Substitutions in a minibinder against a bacterial RiboL-PSP-HEPN domain-containing protein

The target is a bacterial RiboL-PSP-HEPN domain-containing protein, or possibly one domain of it: MFNNSELNIQYNRIQQLIVKAKEFEPDDELRSHLTKYICVLCSGFIENSVFHAFSDIAENSCDSSVVLTYAKSQLFKIQNANSEKIRALAKSFNPEWHDVIRDYMQEENRGAAINYILKDRHNIAHGRDSDITIIKLEDYLNKTVEVIQYIENELNANEASA

The starting design is a 66-residue minibinder: SEEERIAEVLRFLVKALPAALKGWSDEDKRRLLSYLSEDMREALSKRGMDDPFEPFYSSLEAKFGR

Folding the sequences together gives this model.
């Protein structure tokens, strides 16, 4: 469960599509094509979830509406939010967060999962081959969610405590 | 039925894709739609379903061809 209600709706729709795609046989080409569309949806979810997670941190850290408006405008500009960009963004809020989120991303290959979705979305958008399966995509999405929830629950909470 | 399941999935995709493509250039959007639509139409045609889903492709093109 994410803090933002629109993210929860977006995530639930992606999950419903994953369930429906799995109803086709593994060797069915329709399942392969649906998986590519769902990968694109997952990439959009990554970018939206990163925007909202760090926007919440900014809102909890700052009472100035002028500064907050500027910070959100910069967050809104982030595209292709891969693991390196997410770590850099965390560092820009608090230098101590870089190593903590890096270590969490290395555990269970969570950072690689994020990067895989974004790389496959790029390949799909340019008509290149993609061998991603719905099972792999689901696994990568689950690991991505763990990173987003880590940011919402652990980094944001630590900021409030500090 | 299988036809109903496929129609449901396609309707979900039409609703979900606009948000996921935010920030993409018009050319990248058209390339994605052309590439995946051709593959999807071919797969549906092998099942004898190419005509029932033409409104889906028209709707998708209308959302991203503007």
């Amino acid at each position: 469960m994410f803090n933002n209600s629109e993210l929860n709706i977006q995530y639930n729709r992606i999950q419903q599509l994953i369930v429906k795609a799995k109803e086709f046989e593994p060797d069915d080409e329709l399942r392969s094509h649906l998986t590519k569309y769902i990968c694109v949806l997952c990439s959009g979810f990554i970018e939206n979830s990163v925007f909202h997670a760090f926007s919440d941190i900014a809102e909890n850290s700052c009472d100035s509406s002028v500064v907050l408006t500027y910070a959100k405008s910069q967050l809104f500009k982030i595209q292709n939010a891969n693991s390196e960009k997410i770590r850099a963004l965390a560092k820009s809020f608090n230098p101590e967060w870089h190593d903590v989120i890096r270590d969490y991303m290395q555990e269970e290959n969570r950072g690689a999962a994020i990067n895989y979705i974004l790389k496959d979305r790029h390949n799909i958008a340019h008509g290149r081959d993609s061998d991603i399966t719905i099972i792999k995509l689901e696994d990568y999405l689950n690991k991505t969610v763990e990173v987003i929830q880590y940011i919402e629950n652990e980094l944001n909470a630590n900021e409030a405590s500090a | 039925s299988e036809e109903e399941r496929i129609a449901e999935v396609l309707r979900f995709l039409v609703k979900a894709l606009p948000a996921a493509l935010k920030g993409w250039s018009d050319e990248d959007k058209r390339r994605l739609l052309s590439y995946l639509s051709e593959d999807m139409r071919e797969a549906l045609s092998k099942r004898g379903m190419d005509d029932p889903f033409e409104p889906f492709y028209s709707s998708l093109e209308a959302k991203f061809g503007r």

All structures and binding outcomes here are computed predictions, and none has been checked by experiment.

The first trial makes Glu8→Lys and Arg47→Glu in the starting design, our initial reference, and gives a large predicted loss. Binder Glu8 forms a salt bridge with target Lys20, while binder Arg47 pairs with target Asp28 and rests against Leu30. The variant cannot be placed confidently on the target. Each reversal would put like charges together, a plausible cause, though their effects cannot be separated.

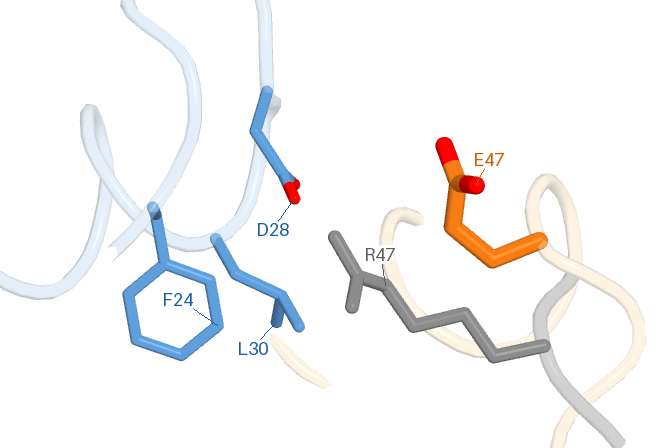
Arg47→Glu with target Phe24, Asp28 and Leu30, showing the old side chain in gray, the new one in orange and target residues in blue. The close-ups each come from a single predicted structure, whose polar contacts are dashed; the description keeps to bonds found in a majority of the models.

Leu32→Trp leaves predicted binding about the same, so the reference keeps its leucine. In the binder's second helix, Leu32 lies against target Val40, whereas tryptophan lies against Tyr37. The larger ring seems to trade one hydrophobic contact for another.

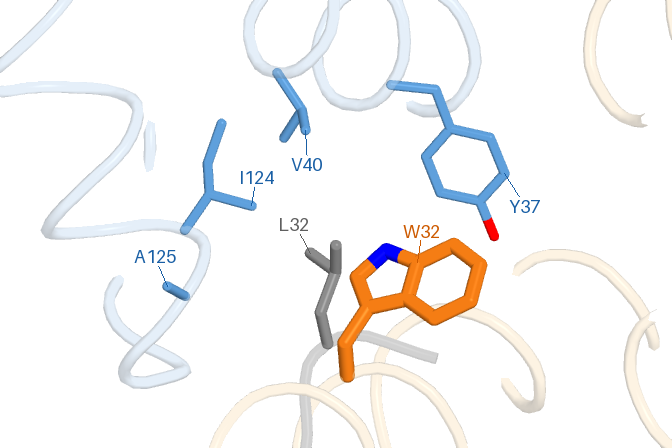
Leu32→Trp with target Tyr37, Val40, Ile124 and Ala125.

With Lys15→Gln, the design is predicted to bind more tightly and becomes the reference. Lys15, in the binder's first helix, holds a positive charge close to target Arg13. Neutral glutamine makes no lasting target contact, so the benefit probably comes from removing repulsion. A substitution can help without adding an interaction.

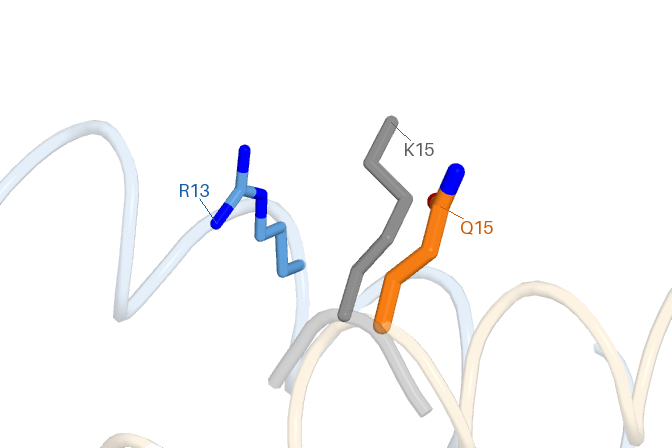
Lys15→Gln with target Arg13.

Combining Glu8→Pro with Arg31→Glu underperforms this new reference in silico, and neither is kept. Proline gives up the salt bridge to target Lys20 and, lacking a backbone amide hydrogen, may disturb the first helix. Binder Phe12 also loses contact with Lys20. Binder position 31 only grazes the target around Ala125 with either side chain, although the binder's Asp28 gains a hydrogen bond to target His126. The proline is a reasonable suspect, but it is not tested alone.

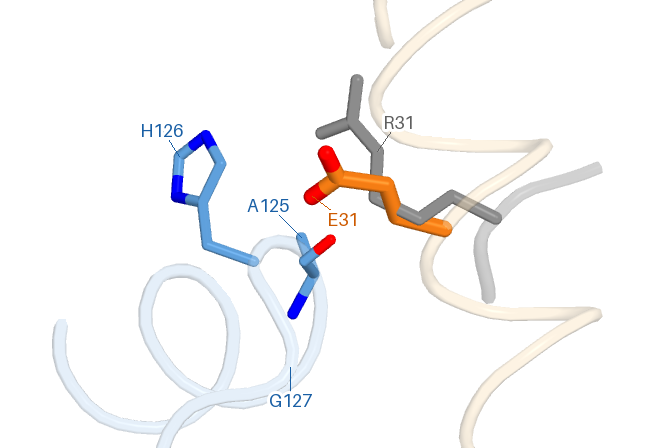
Arg31→Glu with target Ala125, His126 and Gly127.

Met40→Lys is predicted to bind far more weakly and is dropped. From the binder's second helix, Met40 nestles among target Leu30, His33, Leu34 and Tyr37. No reliable binding arrangement emerges with lysine. Both side chains are long and flexible, but lysine ends in a charge that is probably costly to bury in this largely nonpolar patch.

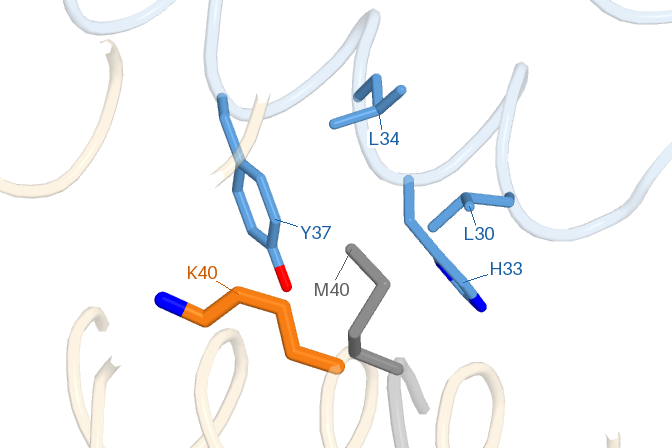
Met40→Lys with target Leu30, His33, Leu34 and Tyr37.

The next trial pairs Arg31→Phe with Leu44→Pro, for a large predicted loss that leaves the reference unchanged. Binder Arg31 only brushes target Ala125, while binder Leu44 sits against target Leu30. The variant's placement is uncertain. Proline could both remove that hydrophobic contact and distort the second helix, but the phenylalanine may contribute too.

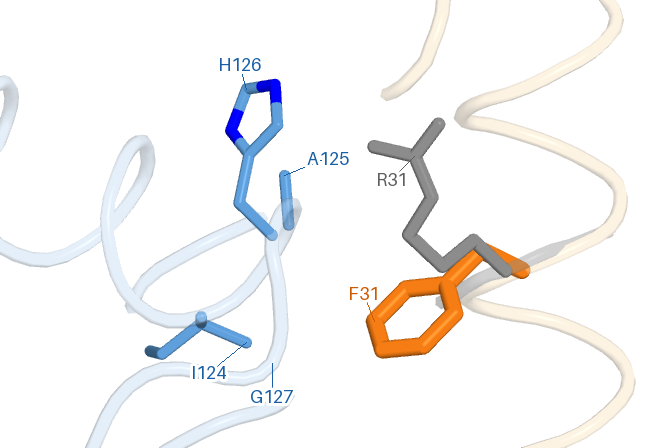
Arg31→Phe with target Ile124, Ala125, His126 and Gly127.

Ile6→Lys underperforms by a wide margin in silico and is set aside. Early in the binder's first helix, Ile6 meets target Phe24 and Leu30, and with lysine there is no dependable model of the complex. The likely problem is again a charge where the target offers an aromatic ring and an aliphatic side chain.

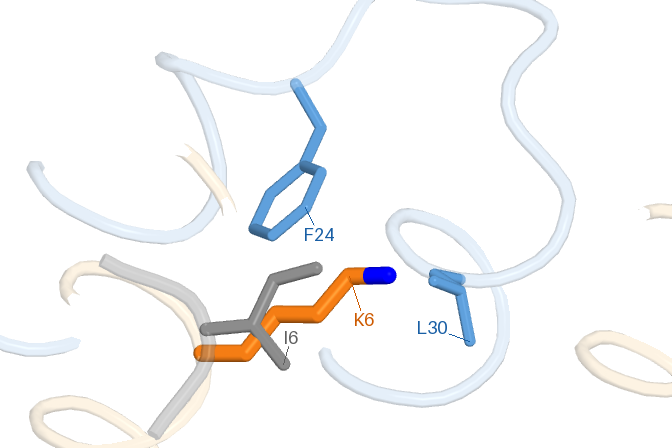
Ile6→Lys with target Phe24 and Leu30.

Leu13→Gly brings a large predicted loss, so leucine stays. Binder Leu13 rests against target Tyr37, while the glycine variant finds no convincing position on the target. Glycine removes the side chain and makes the backbone more flexible, so both packing and helix stability may suffer.

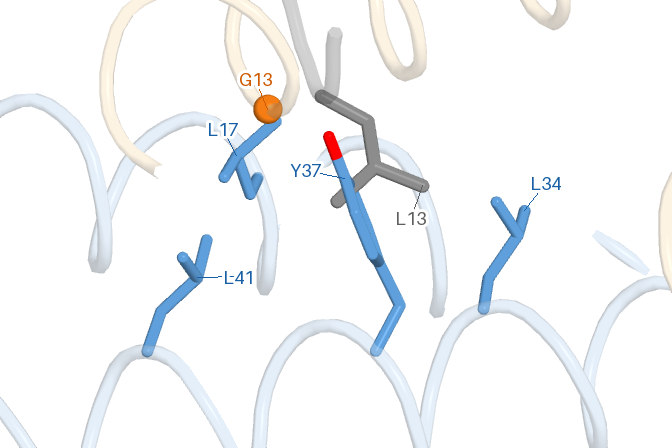
Leu13→Gly with target Leu17, Leu34, Tyr37 and Leu41.

A binder carrying Leu13→Asn and Leu17→Phe is predicted to bind much more weakly and is not taken forward. In the reference, both leucines touch target Tyr37, and binder Leu17 also reaches target Leu41. The new complex is too uncertain to read contacts from. Asparagine is polar and phenylalanine may crowd the site, so either could be responsible, although a need for hydrophobic bulk at position 13 would also fit the glycine result.

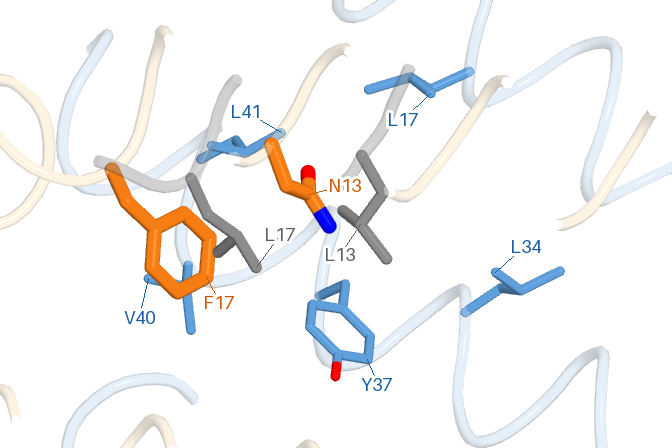
Binder Leu13→Asn and Leu17→Phe with target Leu17, Leu34, Tyr37, Val40 and Leu41.

Ala16→Met together with Arg47→Val gives a large predicted loss, and both are discarded. Binder Ala16 lies against target Leu41, where methionine may be too bulky, and valine cannot replace the salt bridge from binder Arg47 to target Asp28. With two substitutions and no trustworthy bound structure, both explanations remain tentative.

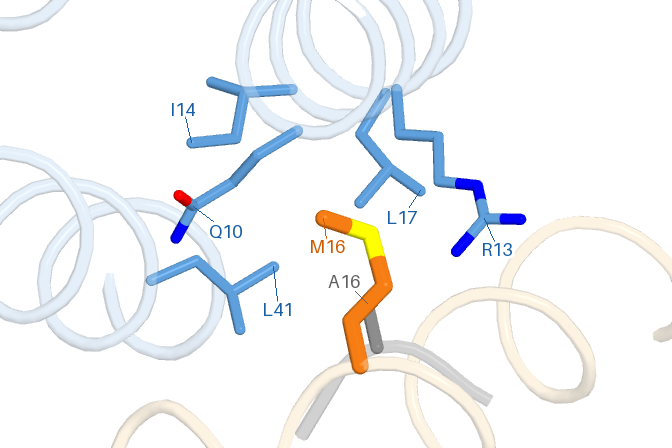
Ala16→Met with target Gln10, Arg13, Ile14, Leu17 and Leu41.

On its own, Arg31→Leu is predicted to bind far more weakly, so the reference stands. Both side chains merely skim target Ala125. Elsewhere, binder Arg5 gains a salt bridge to target Glu23, and binder Glu2 no longer sits near the like charge of target Asp28. Those shifts look favorable, so the contacts do not explain the result. It does caution against blaming only the prolines in the earlier pairs involving Arg31.

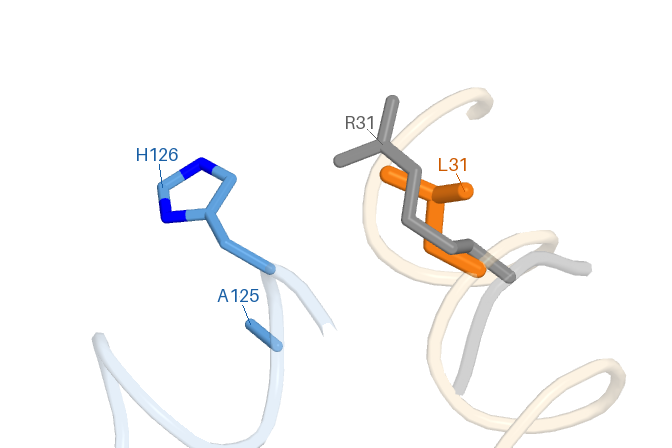
Arg31→Leu with target Ala125 and His126.

Asp39→His underperforms in silico and is not retained. Either residue, on the binder's second helix, lies against target His33. Around it, binder Leu32, Tyr35 and Leu36 lose their packing against target Ile124, His126 and Lys36, respectively. Binder Tyr35 gains a hydrogen bond to target Lys36, and binder Arg5 a salt bridge to target Glu23, but these apparently do not compensate. An acidic side chain may also suit the neighborhood of Lys36 better.

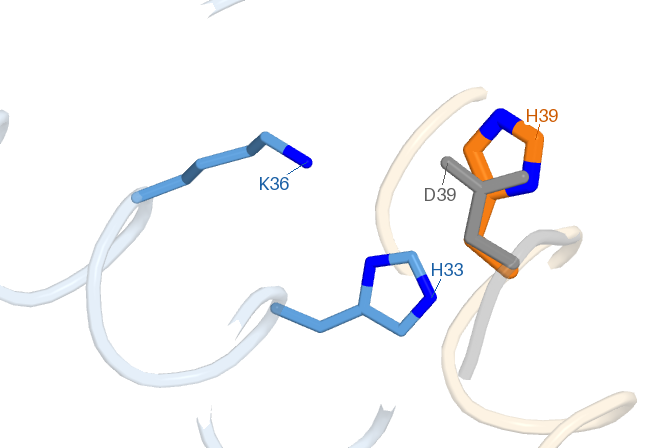
Asp39→His with target His33 and Lys36.

For Met40→Thr the outcome is a large predicted loss, and methionine remains. The short, branched threonine hardly reaches target Leu30, His33 and Tyr37, and the Leu34 contact disappears. Binder Leu32 and Tyr35 lose packing too, although binder Arg47 picks up target Phe24. Together with the lysine result, this suggests that position 40 needs both reach and nonpolar character.

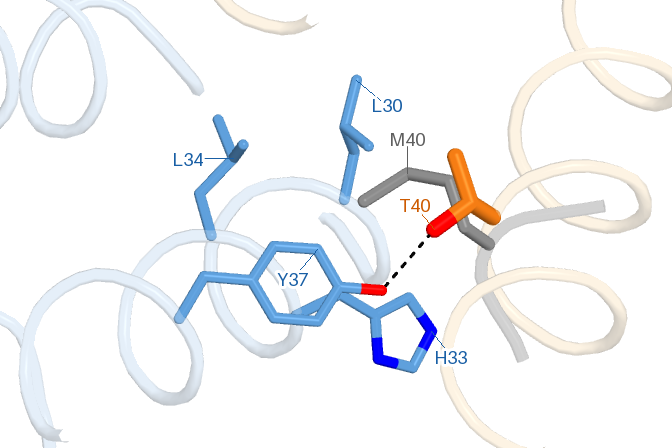
Met40→Thr with target Leu30, His33, Leu34 and Tyr37.

Ala20→Ser with Ser58→Ala is predicted to bind far more tightly, and both join Gln15 in the reference. Binder Ala20 simply rests on target Leu41. Serine keeps that contact and adds hydrogen bonds to target Gln10 and the Leu41 backbone. Binder Leu13 now reaches Leu41 as well, while target Tyr37 gains packing from binder Leu32 and a hydrogen bond with the backbone of binder Tyr35. Some packing against target Ile124 and Lys36 is lost. Position 58, in the binder's third helix, has no persistent target contact before or after. The contacts point toward Ser20, but alanine favors helices and could help the fold, so the gain belongs to the pair.

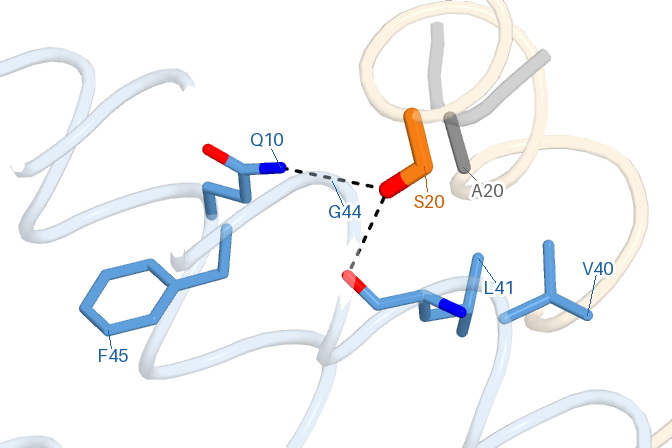
Ala20→Ser with target Gln10, Val40, Leu41, Gly44 and Phe45.

Ser20→Gly falls far short of the updated reference in silico, so serine is kept. Glycine loses both hydrogen bonds and only brushes target Gln10, Val40, Leu41 and Gly44. The backbone hydrogen bonds from binder Ala19 to target Asn48 and from binder Tyr35 to target Tyr37 also vanish. Since Ala58 is still present, position 20 matters in its own right, though glycine's flexibility may hurt alongside the missing hydroxyl.

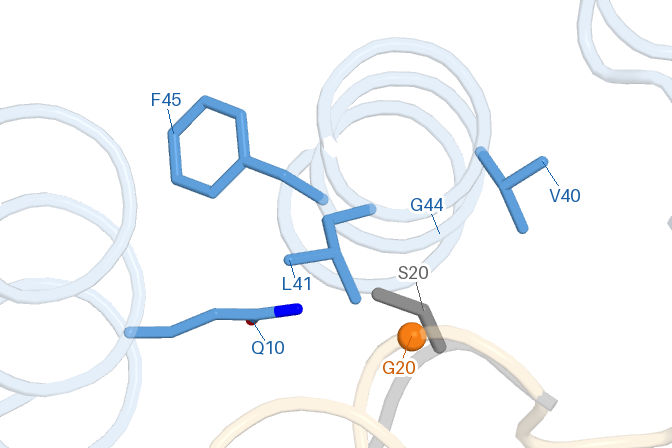
Ser20→Gly with target Gln10, Val40, Leu41, Gly44 and Phe45.

Lys22→Arg produces a large predicted loss and is not adopted. In the binder loop after the first helix, lysine scarcely touches target Asn48, whereas arginine hydrogen bonds to it and lies against target Phe76. The binder's second helix gains contacts too. However, binder Trp24 loses its packing against target Val40 and Ala125, and binder Leu13 loses target Leu41. The arginine may win its contacts by shifting the binder away from more valuable hydrophobic ones.

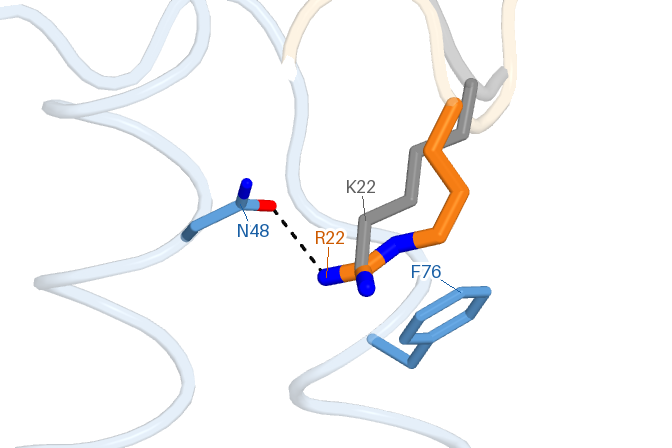
Lys22→Arg with target Asn48 and Phe76.

The best design overall carries Lys15→Gln, Ala20→Ser and Ser58→Ala. It is predicted to bind far more tightly than the starting design, with a confidently modelled interface. Its sequence is: SEEERIAEVLRFLVQALPASLKGWSDEDKRRLLSYLSEDMREALSKRGMDDPFEPFYASLEAKFGR

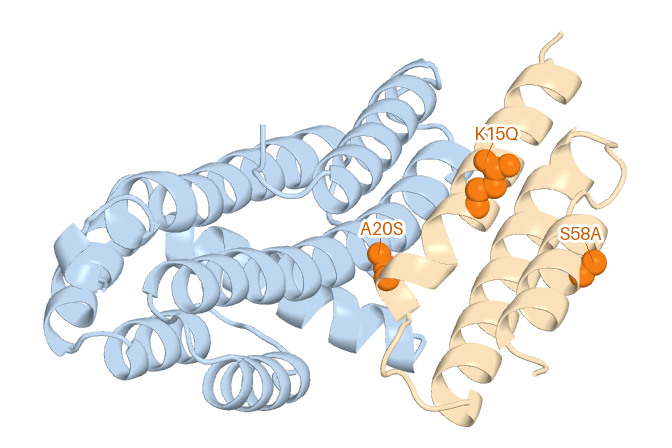
The whole final complex, with the target in pale blue, the binder in pale orange and side chains that differ from the start as orange spheres.

Against this target, the predictions favor a hydrophobic face spread over two binder helices and their connecting loop. Binder Ile6 and the long Met40 cover the target patch around Phe24, Leu30 and His33, while binder Leu13 meets target Leu17, Tyr37 and Leu41. Binder Val9, Phe12, Ala16, Leu17, Trp24 and Leu36 extend that face in the model, though none is tested alone. Position 32 accepts leucine or tryptophan.

Around that face, the predictions favor a small hydrogen-bonding serine at binder position 20, accompanied here by Ala58, and a neutral residue at 15 near target Arg13. They support keeping Asp39, Lys22 and, for unclear reasons, Arg31. Paired substitutions also argue for retaining binder Glu8 and Arg47 opposite target Lys20 and Asp28. The things to avoid are charged or undersized side chains in the hydrophobic face, like charges across the interface, glycine and probably proline in the contact helices, and new edge contacts that come at the cost of central packing.